Nanobody variants against peptidase inhibitor I78

Target, peptidase inhibitor I78: MRRATVMAGVLLGLGGCSTAPPSAPPPPPPPAVAPPPPTDPGPQPSADSCGAKEVQNLVGRPRSEIPVPVRPELQRVACTTCAVTMDFNPNRLNFFFDAQTGLIKEVRCG

Starting nanobody, numbered sequentially along the chain: EVQLVESGGGLVQAGGSLRLFCAASGFTLSDYAAAWLRQAPGKRREWVAMITTAGSTYYADSVKDRFTISRDNAKNTVSLQMNSLKPEDTAIYFCAASSREVVIGEDDLDHWGQGTQVTVSS

The two are predicted to dock like this:
């Protein structure tokens, strides 16, 4: 149907073109798939697989009150400004404390 | 409107270098932890690098010593310098930011960019 369309695109030579010619790097690197932020991933939106709820009362208390863990590999204690590994583990209980005050600021799984 | 926009992706040969940029608008990025994550075809998204508000950095073992995350507060940007690129670095790279003091998982990330493609060919 649009049979003649092709001819128009080529003859220009000057790029003053009908638009057609070339700007065809459409390899759509348009990361078209804007992955919506997968926030709320769901792995554990509703589960407390490390027991964090049971120890939320420790927030605001000295880090010395952190319980000795039965399974040390499933507990992590670090300061809020410390670098920690990005190896999320839903069964690991984290205590984050303020390095200046020594007080627990946050307790959560990960 | 709050946004993160990545740029700098493209096609590069193995052994080459590329620098990604992440520009924030609508908020001050220096008040946030910033991170780069990537997702290769058919794989789960993985952490690449992170920089906290205090300047502490983390790198995945697979990119350590080759990639460097840096912050430019004057330009409200975070960048990722990628050196010695390998075909396995091919992925969509996402910039993300968190208002949390400590970031330990993707649930902590408040803002995400749309991603930029990096393709490393031999």
């Amino acid at each position: 149907m649009r049979r003649a369309t092709v001819m128009a695109g080529v003859l220009l030579g000057l790029g003053g073109c009908s638009t057609a010619p070339p700007s065809a790097p459409p390899p759509p690197p348009p990361p078209a798939v804007a992955p919506p932020p997968p926030t709320d991933p769901g792995p554990q939106p509703s589960a407390d697989s490390c027991g964090a709820k049971e120890v939320q009362n420790l927030v605001g208390r000295p880090r010395s009150e952190i319980p000795v863990p039965v399974r040390p590999e499933l507990q992590r204690v670090a300061c809020t400004t410390c670098a920690v590994t990005m190896d999320f583990n839903p069964n690991r209980l984290n205590f984050f404390f303020d390095a200046q005050t020594g007080l627990i600021k946050e307790v959560r799984c990960g | 409107e709050v946004q993160l926009v990545e740029s700098g992706g493209g096609l590069v040969q193995a052994g080459g270098s590329l620098r990604l940029f992440c520009a924030a608008s609508g908020f001050t990025l220096s008040d946030y932890a910033a991170a780069w994550l990537r997702q290769a075809p058919g794989k789960r998204r993985e952490w690449v690098a992170m920089i906290t508000t205090a300047g502490s950095t983390y790198y995945a073992d697979s990119v350590k010593d080759r990639f460097t995350i840096s912050r430019d507060n004057a330009k409200n940007t975070v960048s990722l310098q990628m050196n010695s690129l390998k075909p396995e670095d091919t992925a969509i790279y996402f910039c993300a930011a968190s208002s949390r003091e400590v970031v330990i998982g993707e649930d902590d990330l408040d803002h995400w960019g749309q991603g930029t493609q990096v393709t490393v060919s031999s």

Every structure and every effect on binding described here is computed from a prediction of the complex, and none is measured.

1. The starting nanobody serves as the template, and its CDR3 receives Val102 to Tyr. Computed binding goes down. Val102 lies against target Thr80 and Phe96 and makes a backbone hydrogen bond to target Arg108, whereas the tyrosine variant cannot be placed reliably on the target. A phenol ring may be too large for a site that accommodates a compact valine, so the template keeps Val102.

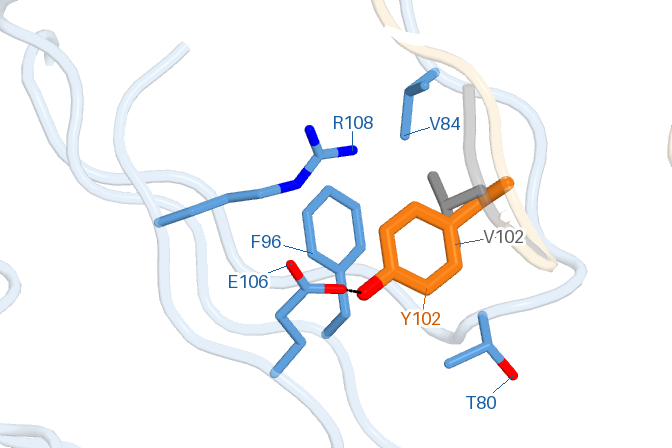
Val102 to Tyr near target Thr80, Phe96 and Arg108, with the old side chain in gray, the new one in orange and target residues in blue. In every panel, a dashed line is a polar contact in that particular model; some don't hold up in repeat predictions, and the text doesn't count them.

2. Ala33 to Val, in CDR1, is predicted to be tolerated, with binding about level with the template. Neither side chain holds a steady contact with the target. The pose shifts without any net benefit, and the replacement is not carried forward from this variant.

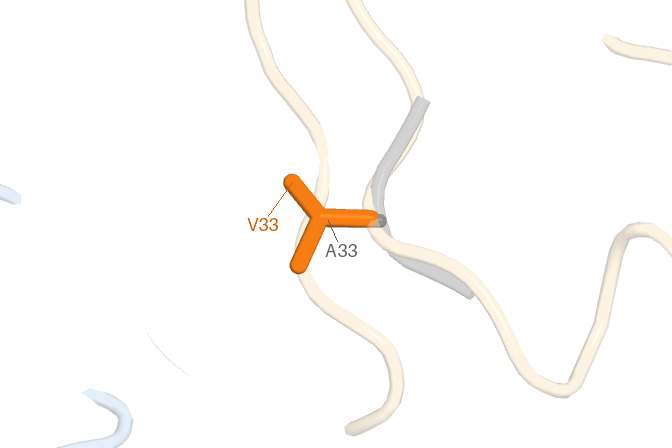
Ala33 to Val, with no target residue close enough to be drawn.

3. With Val103 to Ile in CDR3, predicted affinity is lower. Valine only grazes target Val84 and Met86, yet one added methylene leaves the complex without a dependable pose. Such light contacts do not explain the loss. The template is unchanged.

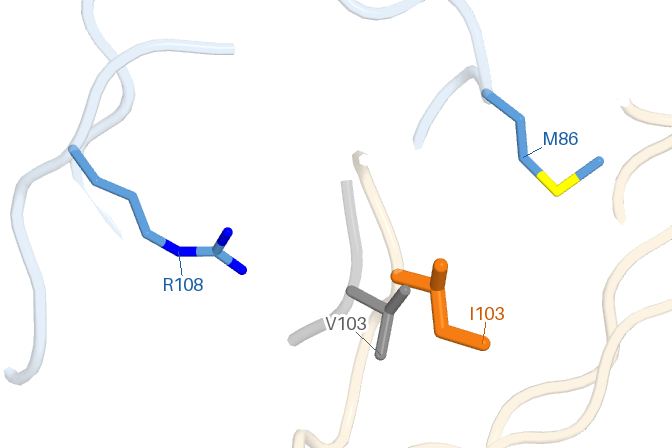
Val103 to Ile, shown with target Met86 and Arg108.

4. Ser56 to Arg, in CDR2, is predicted to impair binding. The serine just reaches target Thr81, and the arginine variant has no well-defined position on the target. A long, charged side chain may be hard to fit where CDR2 approaches this target loop. Serine stays.

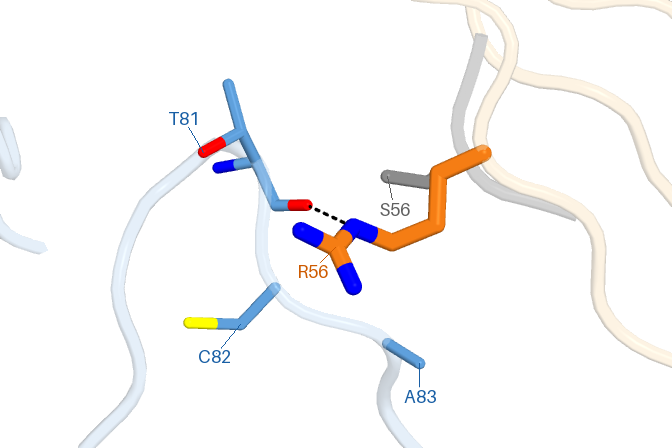
Ser56 to Arg beside target Thr81, Cys82 and Ala83.

5. For Arg100 to Leu in CDR3, the predicted effect is negative. Arg100 forms a salt bridge with target Glu106 and rests against target Arg108, despite their like charges. Leucine would remove that repulsion, but it also gives up the salt bridge, and the pose becomes uncertain. The ion pair seems to be worth more than the repulsion costs, and arginine is retained.

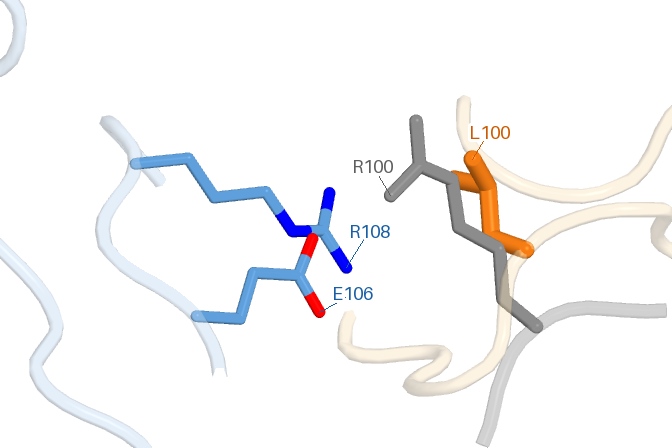
Arg100 to Leu with target Glu106 and Arg108.

6. Asp107 to Asn, in CDR3, leaves computed binding about the same. Aspartate sits against target Pro41, while asparagine only brushes it in a shifted pose. Neither the negative charge nor this proline contact appears to contribute much. The template stays as it is.

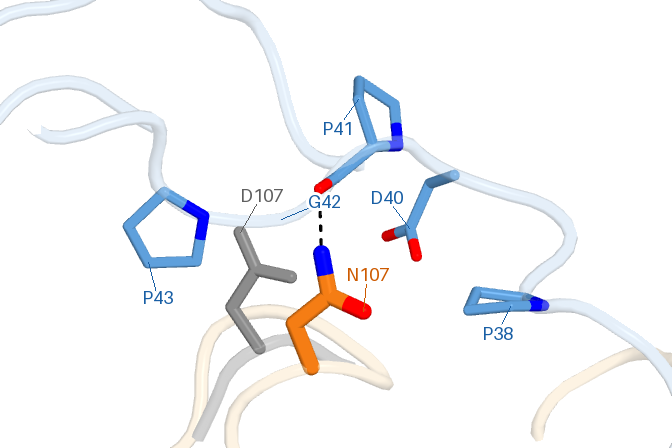
Asp107 to Asn near target Pro38, Asp40, Pro41 and Pro43.

7. Ile104 to Met, in CDR3, is predicted to be damaging. Isoleucine fits against target Phe96, Arg108 and Gly110, and no reliable complex emerges with methionine. Both residues are hydrophobic, which suggests that the branched, less flexible shape of isoleucine matters too. Ile104 is kept.

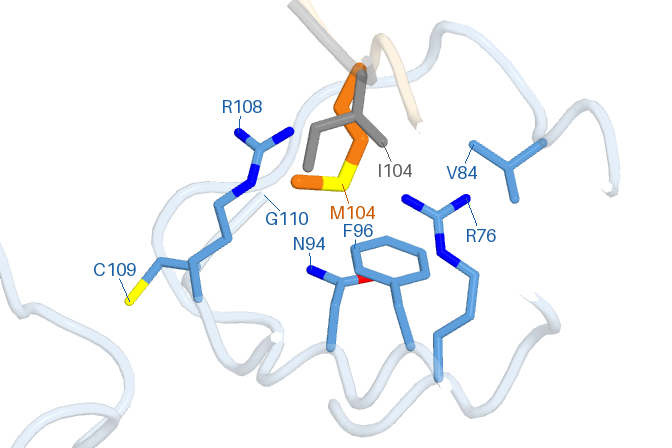
Ile104 to Met among target Phe96, Arg108, Cys109 and Gly110.

8. Leu109 to Gln, in CDR3, lowers predicted affinity. The leucine has no lasting contact with the target, so direct contacts do not explain why the glutamine variant lacks a settled pose. Leucine might help support the conformation of the binder's own loop. It remains in the template.

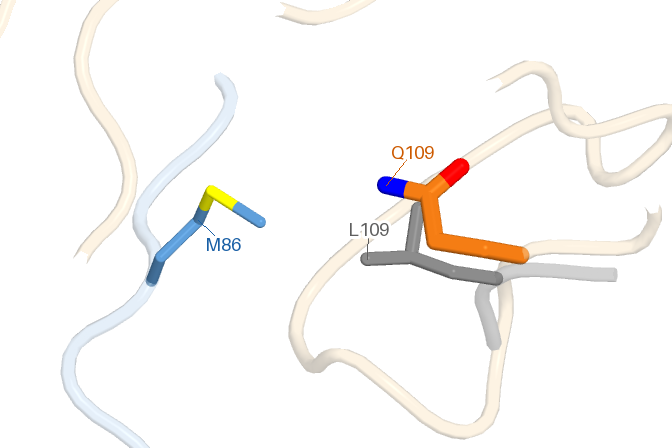
Leu109 to Gln, drawn with target Met86.

9. This variant combines Tyr58 to Phe in CDR2 with Ile104 to Gln in CDR3, and computed binding goes down. In the template, Tyr58 leans on target Met86 and Ile104 on target Phe96, Arg108 and Gly110. The variant's placement is too uncertain to assign contacts. A polar amide may be a poor substitute for isoleucine, but the loss of the tyrosine hydroxyl could also contribute. Neither replacement is kept.

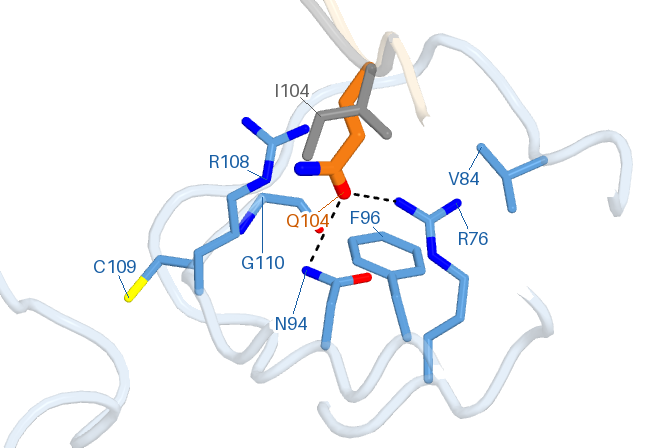
Ile104 to Gln with target Asn94, Phe96, Arg108 and Gly110.

10. Met50 to Ile and Ser56 to Lys, both in CDR2, together have a negative predicted effect. Met50 touches target Met86 and Ser56 skims target Thr81, while the double variant finds no convincing pose. Branching near the backbone at position 50 could be at fault, as could a long cation at 56, which would agree with the arginine result. The two effects cannot be separated, and both replacements are dropped.

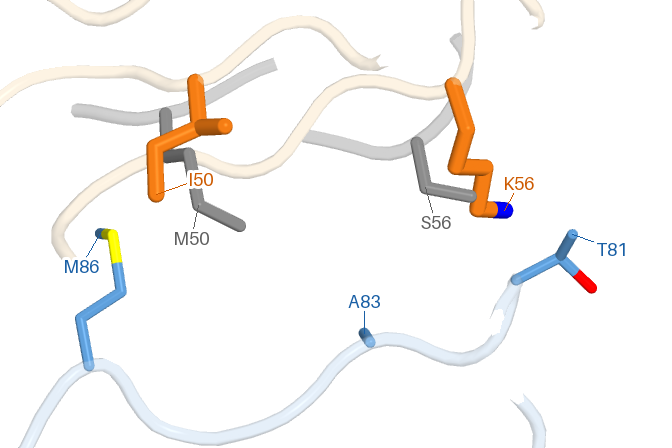
Met50 to Ile and Ser56 to Lys near target Thr81, Ala83 and Met86.

11. With Gly105 to Glu in CDR3, predicted affinity is much higher. Glycine scarcely reaches target Phe88, whereas glutamate lies against that residue and forms a salt bridge with target Arg108. The new side chain probably helps in two ways, with its methylenes supplying packing and its carboxylate complementing the target's positive charge. Elsewhere, binder Arg100 stops resting on target Arg108, binder Met50 gains contact with target Ala83, and binder Thr52 settles against target Thr81 with a hydrogen bond to its backbone. This variant becomes the template.

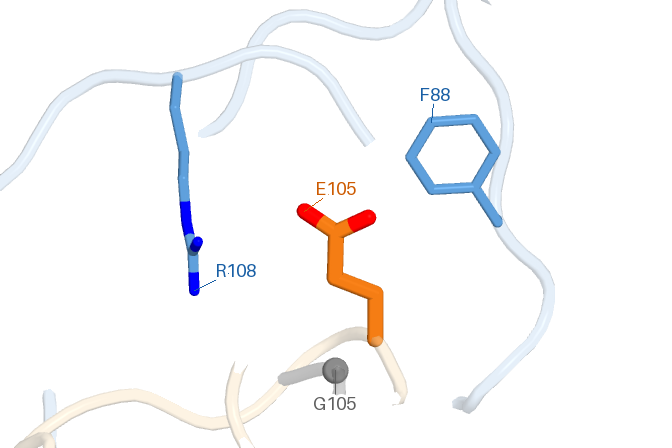
Gly105 to Glu with target Phe88 and Arg108.

12. Ser56 to Gly in CDR2 is paired with Glu106 to Leu in the binder's CDR3. Computed binding goes down sharply. In the current template, Ser56 sits against target Cys82 and Ala83 and hydrogen bonds to the Ala83 backbone, but glycine keeps only a faint touch on Ala83. Binder Glu106 grazes target Pro38, and leucine holds no steady contact. Loss of the serine interactions is a plausible cause, although the variant does not isolate it. Neither replacement is adopted.

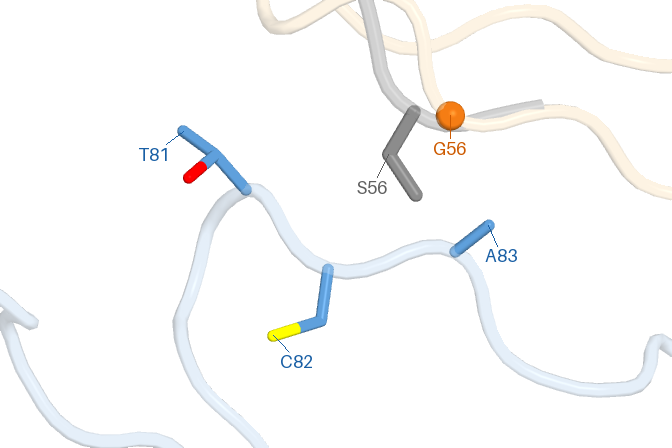
Ser56 to Gly beside target Thr81, Cys82 and Ala83.

13. Met50 to Val with Ala54 to Gln, both in CDR2, is predicted to be severely damaging. Met50 contacts target Ala83 and Met86, and Ala54 lies against target Thr81. With both replaced, the binder has no trustworthy pose. Valine may be too short to reach its partners, or glutamine too bulky for the close approach to Thr81. The template keeps both original residues.

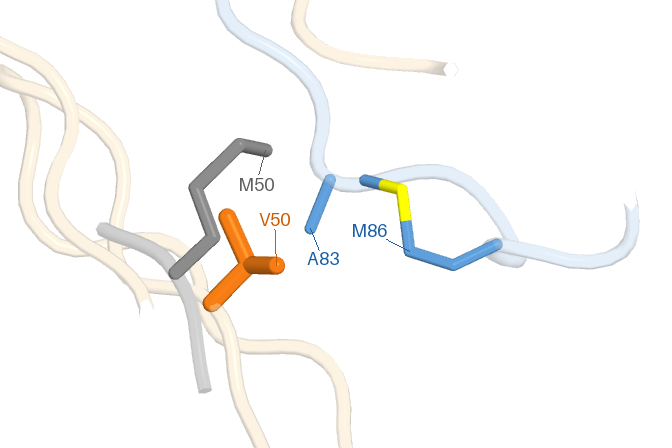
Met50 to Val with target Ala83 and Met86.

14. Ala33 to Val in CDR1 and Asp107 to Gly in CDR3 are together predicted to improve binding. Neither position has a steady target contact before or after, and two framework contacts are lost, binder Phe94 with target Pro35 and binder Trp112 with target Pro38. The contacts therefore do not explain the gain. Val33 alone is neutral on the starting template, which hints at a role for glycine, perhaps through backbone freedom in CDR3. The background has changed, however, so the credit stays with the pair. Both replacements enter the template.

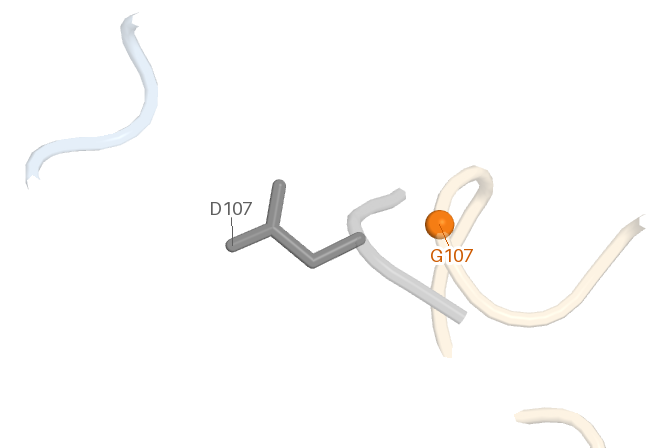
Asp107 to Gly, with no target residue near enough to be shown.

15. Thr52 to Leu, in CDR2, gives lower predicted affinity. Threonine contacts target Thr81 and Ala83 and hydrogen bonds to the Thr81 backbone, while leucine retains only the packing against Thr81. Binder Ser56 also moves its hydrogen bond from the backbone of target Ala83 to that of Thr81 and loses its packing with Cys82 and Ala83. A small hydroxyl side chain appears to suit this exposed backbone better than a larger hydrocarbon. Threonine stays.

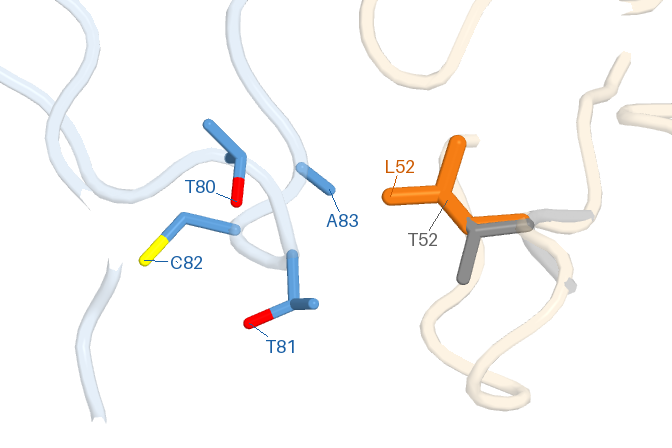
Thr52 to Leu near target Thr81, Cys82 and Ala83, with the old binder laid onto the new pose.

16. For Ile104 to Thr in CDR3, the predicted effect is strongly negative. Isoleucine lies against target Phe96, Arg108 and Gly110. Threonine keeps the Phe96 contact and hydrogen bonds to Arg108, but gives up the other packing. The pose shifts, and binder Val102 loses its backbone hydrogen bond to target Arg108. Taken with the methionine variant, this suggests that the site needs both nonpolar bulk and a suitable shape, and that a new hydrogen bond does not compensate. Ile104 is retained.

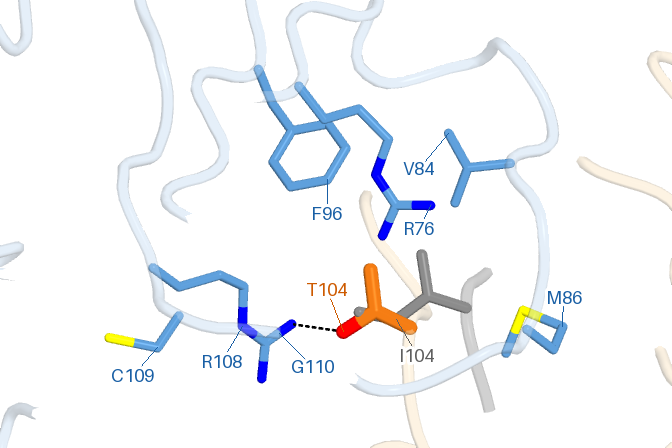
Ile104 to Thr among target Val84, Phe96, Arg108 and Gly110.

17. With Met50 to Leu in CDR2, computed binding goes up. Methionine touches target Ala83 and Met86, while leucine touches only Met86, so added contact cannot account for the gain. Leucine may present a better-fitting, less flexible surface to the target methionine. The replacement joins the template.

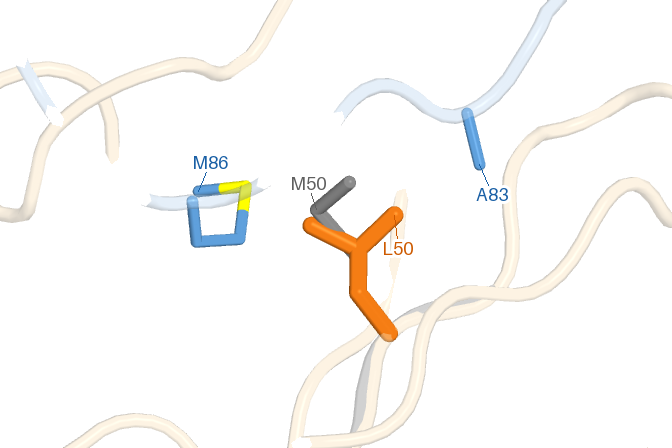
Met50 to Leu with target Ala83 and Met86, the old binder laid onto the new pose.

18. Leu50 to Phe, at the same CDR2 position, is predicted to impair binding greatly. Phenylalanine keeps the contact with target Met86 and also reaches Ala83, but the salt bridge between binder Glu105 and target Arg108 is lost. The larger ring may change how the binder sits, gaining local contact at the expense of an ion pair elsewhere. The template keeps leucine.

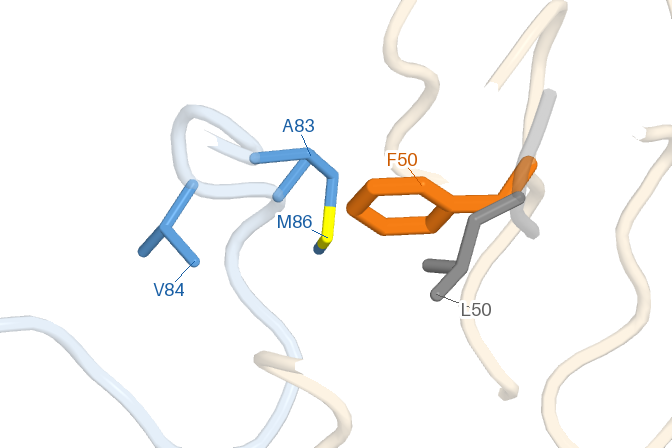
Leu50 to Phe beside target Ala83, Val84 and Met86.

19. Val102 to Glu, in CDR3, makes predicted affinity much lower. Valine nestles against target Thr80 and Phe96 with its backbone bonded to target Arg108, and the glutamate variant yields no credible pose. Burying a carboxylate there is probably costly. Since tyrosine also fares poorly, the position seems to call for a small nonpolar residue. Valine stays.

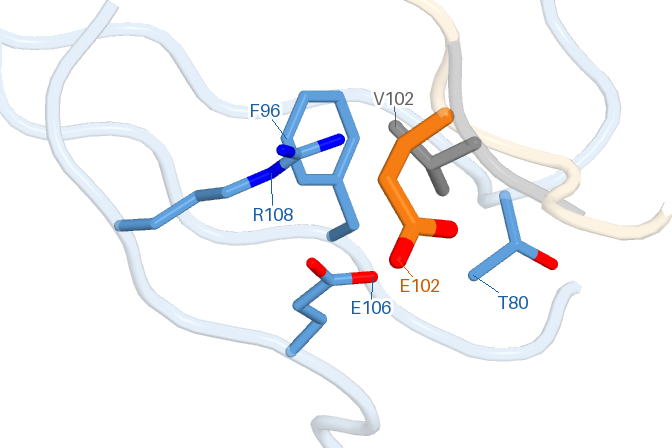
Val102 to Glu near target Thr80, Phe96, Glu106 and Arg108, with the variant laid onto the earlier design's pose.

The best design overall is variant 17, which carries Ala33 to Val, Met50 to Leu, Gly105 to Glu and Asp107 to Gly. Its predicted affinity is much higher than that of the starting nanobody, and its interface is modelled with confidence.

Final sequence: EVQLVESGGGLVQAGGSLRLFCAASGFTLSDYVAAWLRQAPGKRREWVALITTAGSTYYADSVKDRFTISRDNAKNTVSLQMNSLKPEDTAIYFCAASSREVVIEEGDLDHWGQGTQVTVSS

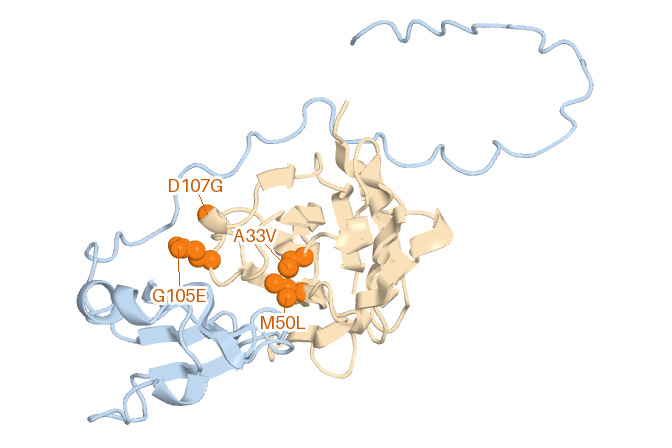
The whole final complex, with the target in pale blue, the binder in pale orange and the side chains that differ from the start as orange spheres.

The predictions favor a binder whose CDR3 is organized around target Arg108. Binder Glu105 and Asp108 form salt bridges with it, Val102 holds it through a backbone hydrogen bond, and Ile104 lies against it and target Gly110. Glutamate at 105, which also meets target Phe88, gives the largest predicted gain. Position 102 is best served by compact valine against target Thr80 and Phe96, and position 104 by branched, nonpolar isoleucine. Alongside these, binder Arg100 pairs with target Glu106 and binder Glu101 with target Lys105.

In CDR2, the predictions favor small side chains along the target loop from Thr81 to Ala83, with binder Thr52 and Ser56 hydrogen bonding to its backbone and Ala54 fitting close by. Target Met86 is met by binder Trp47, Tyr58 and a medium-sized aliphatic residue at 50, where leucine does best among those tried. Framework contacts with target Pro35 and Pro38 are present in the final complex but seem less important, since computed binding can rise while some are lost. Binder Val33 and Gly107 are favored as a pair without any steady target contact.

The predictions argue against a large or charged residue at binder position 102, a polar or more flexible one at 104, an aromatic ring at 50, leucine at 52, a long cation at 56 and removal of the charge at 100. They also favor keeping binder Val103 and Leu109, where the replacements tried lower computed binding even though these residues have little or no contact with the target.